Side-chain swaps in a minibinder against a Cellvibrio DUF3997 protein

The target is a DUF3997 domain-containing protein from an unclassified Cellvibrio, possibly a single domain of it. The site includes the strand from A47 to E50, the turn just before it, neighboring strands bearing T20, E28 and I32, and a loop around Y91. All structures and binding effects described here are computed, and none has been measured.

Target sequence: MKRVLLLFFAFFLSGCDSGTEWRDGKYEVIWIDTPGLSLNLNVGDGASVERVPPNVVAVGGNSHYIVVKQSNIKSKEIAYFYLEKEKDNIYKNANEIMKGPLSEAKFIELSRRLGLPKFTKEFHY

Starting binder, 64 residues: QSVDELIKEVIQELYERGVEDSKLKEIIEEIIKEKLKGKSEDFVKEFYEKFSNVLKNLRLRKRQ

Predicted starting complex, target first:
Amino acid sequence: MKRVLLLFFAFFLSGCDSGTEWRDGKYEVIWIDTPGLSLNLNVGDGASVERVPPNVVAVGGNSHYIVVKQSNIKSKEIAYFYLEKEKDNIYKNANEIMKGPLSEAKFIELSRRLGLPKFTKEFHY
Amino acid sequence: QSVDELIKEVIQELYERGVEDSKLKEIIEEIIKEKLKGKSEDFVKEFYEKFSNVLKNLRLRKRQ
Repeated sequence: MKRVLLLFFAFFLSGCDSGTEWRDGKYEVIWIDTPGLSLNLNVGDGASVERVPPNVVAVGGNSHYIVVKQSNIKSKEIAYFYLEKEKDNIYKNANEIMKGPLSEAKFIELSRRLGLPKFTKEFHY
Repeated sequence: QSVDELIKEVIQELYERGVEDSKLKEIIEEIIKEKLKGKSEDFVKEFYEKFSNVLKNLRLRKRQ
């Protein structure tokens, strides 16, 4: 009764240590070990470099850009980010690639000027 | 072999070993010491500059 339930629970937890919730080429919105989702650039089997830390609440992409809406884990503030795919590679830090944190007002202005993609996937925490 | 190719080899080996975050630094130093044997000073310098950037943001999933 109690031991069987504990074994089943432990087995379940061991099998759920990461997941992918959205993908655009090598870009992924994933979680590893914790429930918060982050934007990452895949670098090979099971490895990626983080671009936007948790908690990603919306994402979108087109041929040139990725856009991210984030609720900061610590401050709970909403921030917007974008990146230009052509300028990105695994050998650069996230702070060299990501534009942001941006306010909603600034993001809307940049979105119009640059033709940033719409948010097409939302995540609920 | 290029610096870029070696960095990808190191990342793949870290993934294959199933390295935990708490042991990451120890295991990285072990792997790098062996793989940089006999490399030129310029190669080693480029490796550390590029690899430090990768490592700052590196995320590894649990190996099956």

The binder's first and third helices meet the target's Y91, and a short strand near its C terminus pairs with the target's backbone. Each mutant is made from the working design, the best so far, and compared with it.

The first mutant combines N to A at position 53, K to Q at position 56, L to A at position 58 and L to V at position 60. The binder's N53 hydrogen bonds to the target's N93 and Y91 backbone, L60 rests on A47, and K56 and L58 only graze the site. Predicted binding is much weaker. No reliable complex emerges, and the loss cannot be assigned to any one swap.

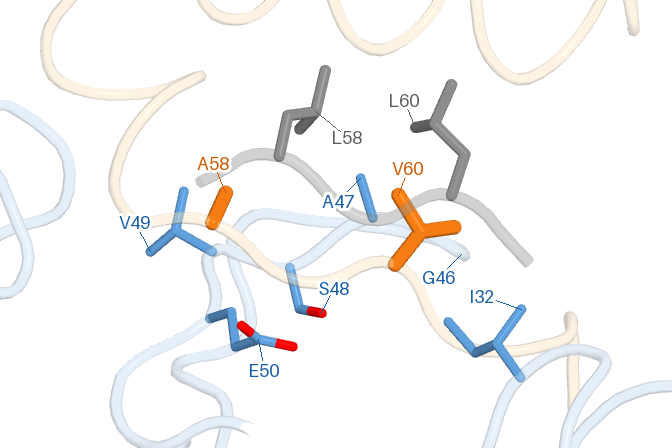
L to V at position 60 and L to A at position 58 near the target's A47 to V49, with old side chains gray, new ones orange and target residues blue. The close-ups each come from a single predicted structure, whose polar contacts are dashed; the text counts only contacts that most of the models share.

The next swap is I to V at position 7, where the isoleucine lies against the target's Y91. It is expected to reduce affinity. Valine scarcely reaches the ring, and although the binder's D4 gains a hydrogen bond to Y91, its N53 loses one and its K8 comes near the target's like-charged K26. The missing methyl group probably helps seat the helix on the tyrosine.

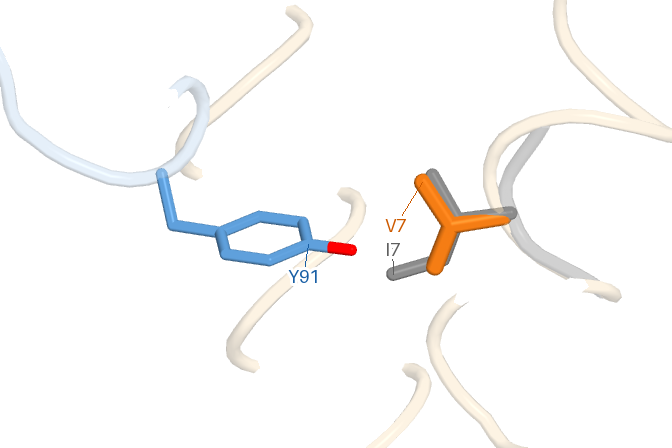
I to V at position 7, with the target's Y91.

Q to E at position 12 alters a first-helix residue that brushes the target's D45. This is predicted to be harmful. The glutamate puts a negative charge beside the aspartate, and the binder's I11 loses contact with the target's V43, suggesting that repulsion pushes the helix away.

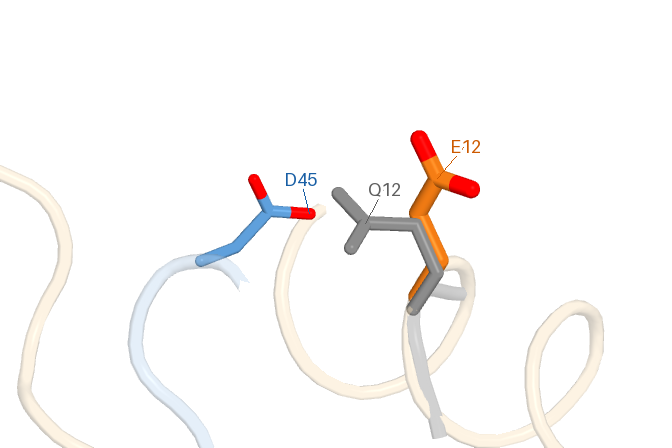
Q to E at position 12, with the target's D45.

At the end of the third helix comes N to I at position 57. The asparagine sits against the target's V49 and E50, pairs with E50 through the backbone, and hydrogen bonds to the backbone of A94. The mutant is far inferior by the score and has no dependable pose. Isoleucine cannot form side-chain hydrogen bonds, and its branching may fit poorly where helix gives way to strand.

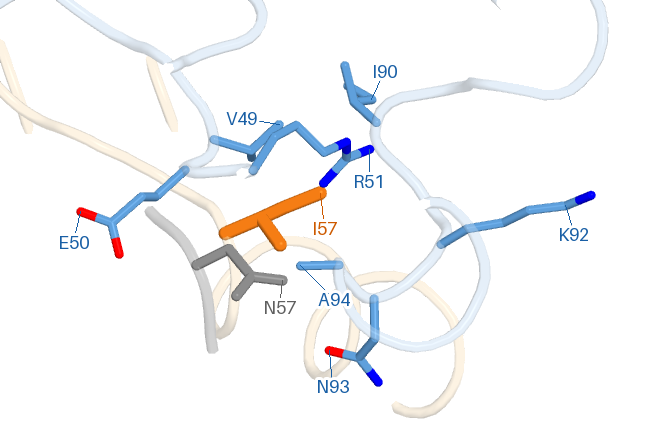
N to I at position 57, with the target's V49, E50, N93 and A94.

L to P at position 58 changes a strand residue in only light contact with the target's A47, S48 and V49. Predicted binding is much weaker, and the binder finds no settled position. Proline restricts the backbone and could distort the pairing strand.

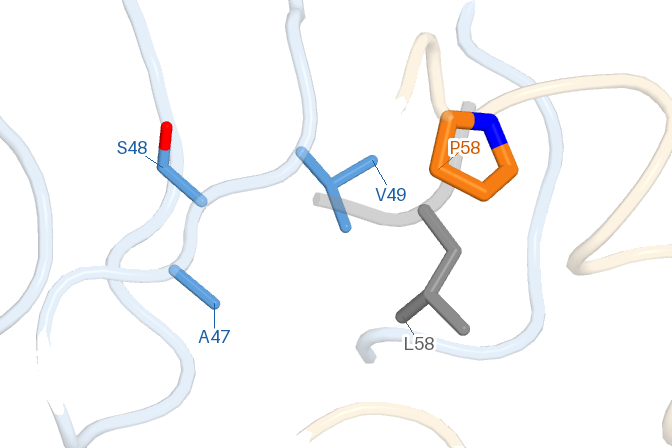
L to P at position 58, with the target's A47, S48 and V49.

The same lightly touching leucine is then tested with L to R at position 58. This swap is expected to hurt badly, again leaving the pose uncertain. Arginine suits a strand, so backbone distortion cannot be the whole explanation at this position. The leucine may supply nonpolar bulk that supports the strand, though its sparse target contacts do not establish this.

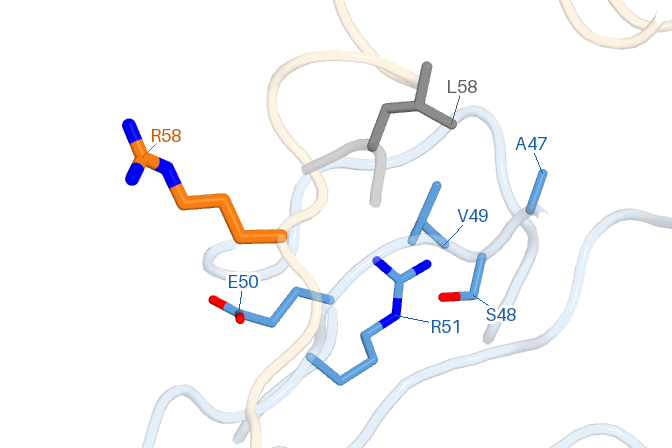
L to R at position 58, with the target's A47 to R51.

K to R at position 56 replaces a lysine that just reaches the target's N93. The swap is predicted to be harmless, with no clear benefit, and it is not kept. Arginine lies against N93 and hydrogen bonds to it, while the binder's N53 adds contact with the target's K92. These exposed contacts may be worth little in competition with water.

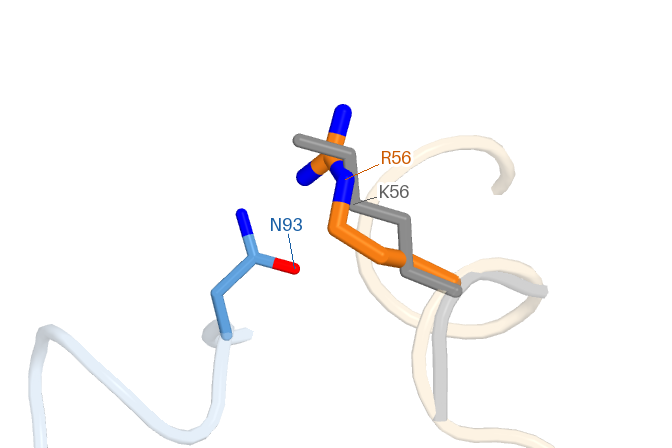
K to R at position 56, with the target's N93.

R to S at position 59 concerns an arginine that covers the target's I32, forms a salt bridge with E50 and pairs with the S48 backbone. The mutant is inferior by the score. Serine retains only the backbone pairing, and the pose shifts, which suggests that the long, charged side chain helps hold the strand in place.

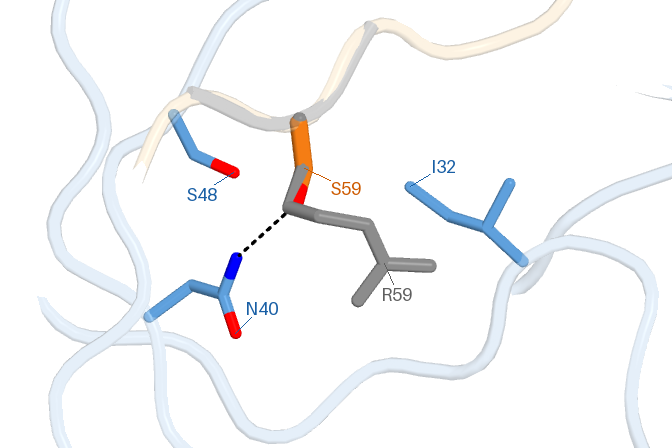
R to S at position 59, with the target's I32, N40 and S48.

Another mutant joins I to K at position 7, V to T at position 54, R to K at position 59 and L to K at position 60. The binder's I7 and V54 contact the target's Y91, R59 spans I32 and E50, and L60 touches A47. Together the swaps are expected to reduce affinity sharply. No trustworthy pose remains, plausibly because several nonpolar contacts turn polar at once.

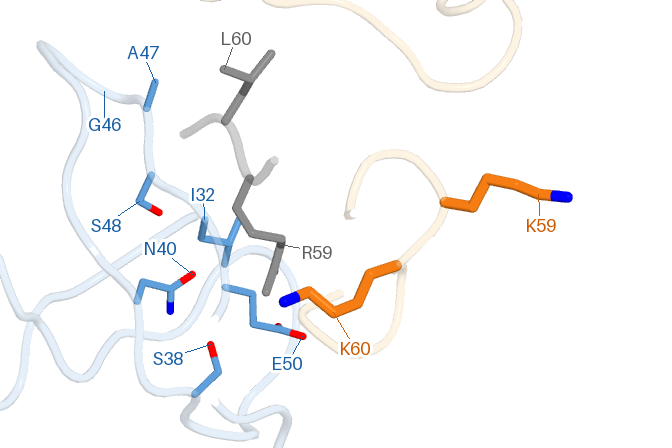
R to K at position 59 and L to K at position 60, with the target's I32, A47, S48 and E50.

D to Y at position 4 and I to S at position 7 come with K to H at position 56 and R to L at position 59. The first two original residues meet the target's Y91, K56 skims N93, and R59 engages I32 and E50. The set is predicted to be very harmful and yields no convincing complex. Shrinking position 7 and removing the charge at 59 are plausible causes, but neither is isolated here.

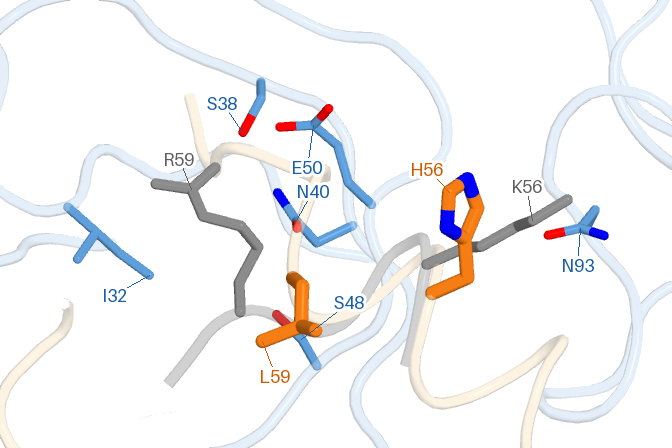
R to L at position 59 and K to H at position 56, with the target's I32, E50 and N93.

The following mutant carries D to W at position 4, K to M at position 50, V to W at position 54 and R to L at position 61. The binder's D4, K50 and V54 surround the target's Y91, while R61 lies on S18, I32 and G46, hydrogen bonds to T20 and forms a salt bridge with E28. Predicted binding is far weaker, with the placement unresolved. The tryptophans may crowd Y91 and leucine cannot reproduce the arginine's polar bonds, but their shares are unknown.

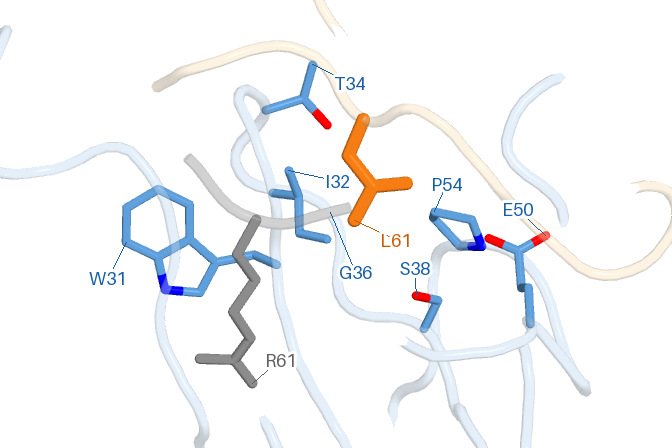
R to L at position 61, with the target's W31, I32 and T34.

Y to E at position 15 is combined with K to D at position 50, N to Q at position 53 and V to N at position 54. The tyrosine covers the target's D45 and G46, and the other three residues contact Y91. This combination is expected to hurt greatly, and it does not dock reliably. Added negative charge near D45 and a less hydrophobic surface around Y91 could both contribute.

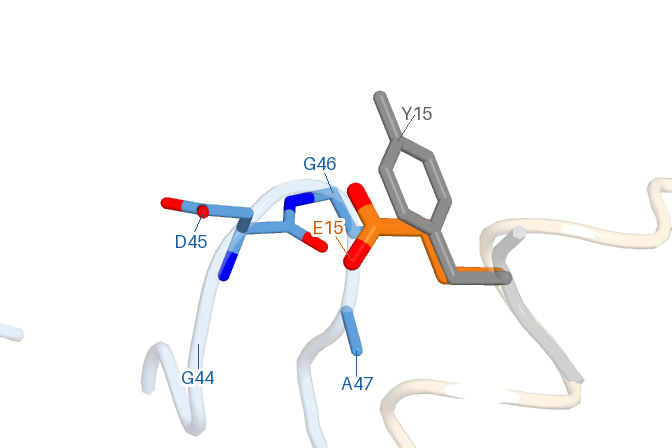
Y to E at position 15, with the target's G44 to A47.

N to V at position 53 replaces the asparagine that hydrogen bonds to the target's N93 and Y91 backbone. The swap is expected to enhance affinity and enters the working design. Valine gives up those bonds but nestles against Y91, K92 and N93. Elsewhere, the binder's D4 gains a hydrogen bond to Y91 and its Q12 reaches G44 and the D45 backbone, while N57 and K62 shed contacts with E50 and D17, respectively. A compact nonpolar group appears to suit this loop better than the amide does.

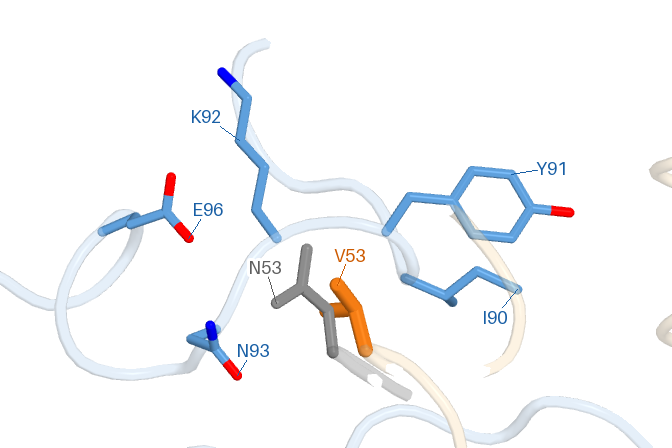
N to V at position 53, with the target's I90 to N93.

A further mutant has Q to P at position 1, K to L at position 8, K to M at position 25 and Y to N at position 48. None of the original residues touches the target consistently. The mutant is superior by the score, and all four swaps are carried forward. Only L8 reaches the target, grazing V43, and the binder's K62 loses a contact with C16. These small changes do not explain the gain, and no single swap can be credited.

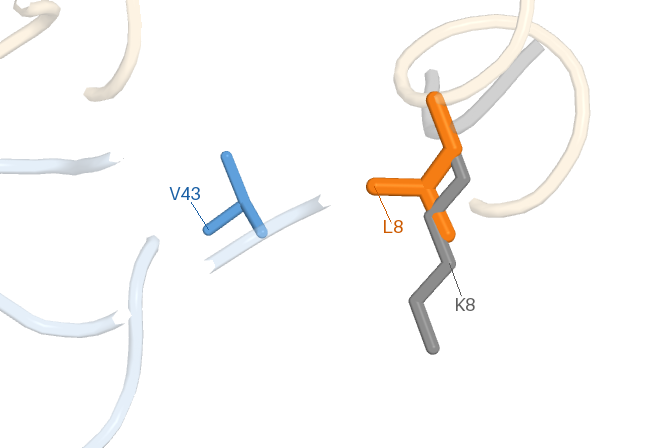
K to L at position 8, with the target's V43.

Next are D to E at position 4, I to V at position 7, V to A at position 53 and L to E at position 58. The first three original residues contact the target's Y91, and L58 lightly touches V43 and A47 to V49. Predicted binding is much weaker, without a well-defined pose. Thinner packing around Y91 and a charge in place of L58 are both possible causes.

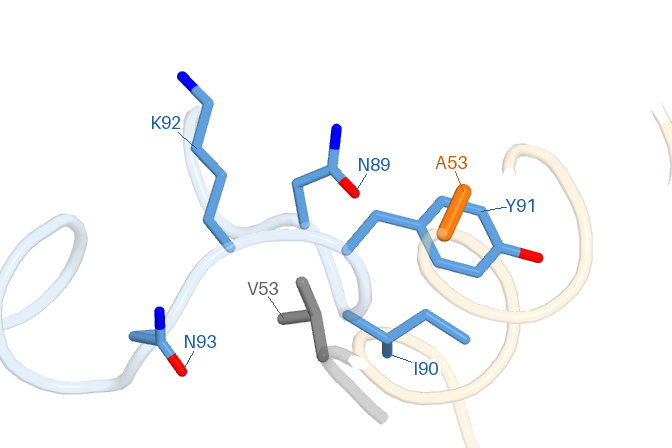
V to A at position 53, with the target's N89 to N93.

R to M at position 59 acts on the arginine that lies over the target's I32, pairs with S48 and forms the salt bridge to E50. It is predicted to be severely harmful, and no credible pose is found. Methionine is long but uncharged, so, taken with serine, it points to the importance of the salt bridge. The contacts do not explain why it fares worse than serine.

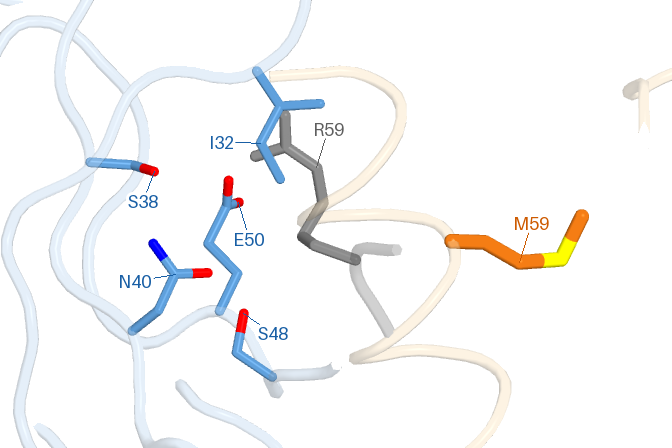
R to M at position 59, with the target's I32, S48 and E50.

The best design overall carries P1, L8, M25, N48 and V53. Its interface is modelled with confidence, and its predicted binding is stronger than that of the starting binder.

Final binder: PSVDELILEVIQELYERGVEDSKLMEIIEEIIKEKLKGKSEDFVKEFNEKFSVVLKNLRLRKRQ

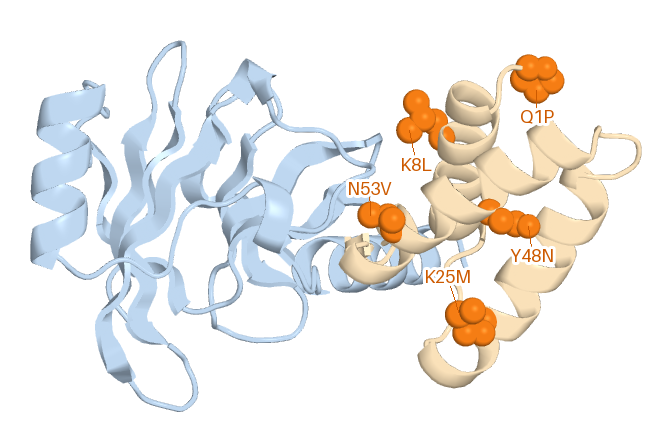
The whole final complex, with the target pale blue, the binder pale orange and side chains that differ from the start as orange spheres.

The predictions favor a binder that surrounds the target's Y91 with moderately sized nonpolar side chains, notably isoleucine at position 7 and valine at 53, accompanied by D4, K50 and V54. Along the target's strand they favor a hydrogen-bonding asparagine at 57, leucine at 58 and an arginine at 59 that reaches both I32 and E50. Near the target's D45 they prefer neutral glutamine at 12, while position 56 accepts lysine or arginine. The binder's Y15, L60 and R61 also carry the modelled interface, the last through the target's T20 and E28, but they are changed only in combinations. The changes to avoid are an acid facing D45, a shorter side chain at 7, isoleucine at 57, proline or arginine at 58, and loss of the positive charge at 59.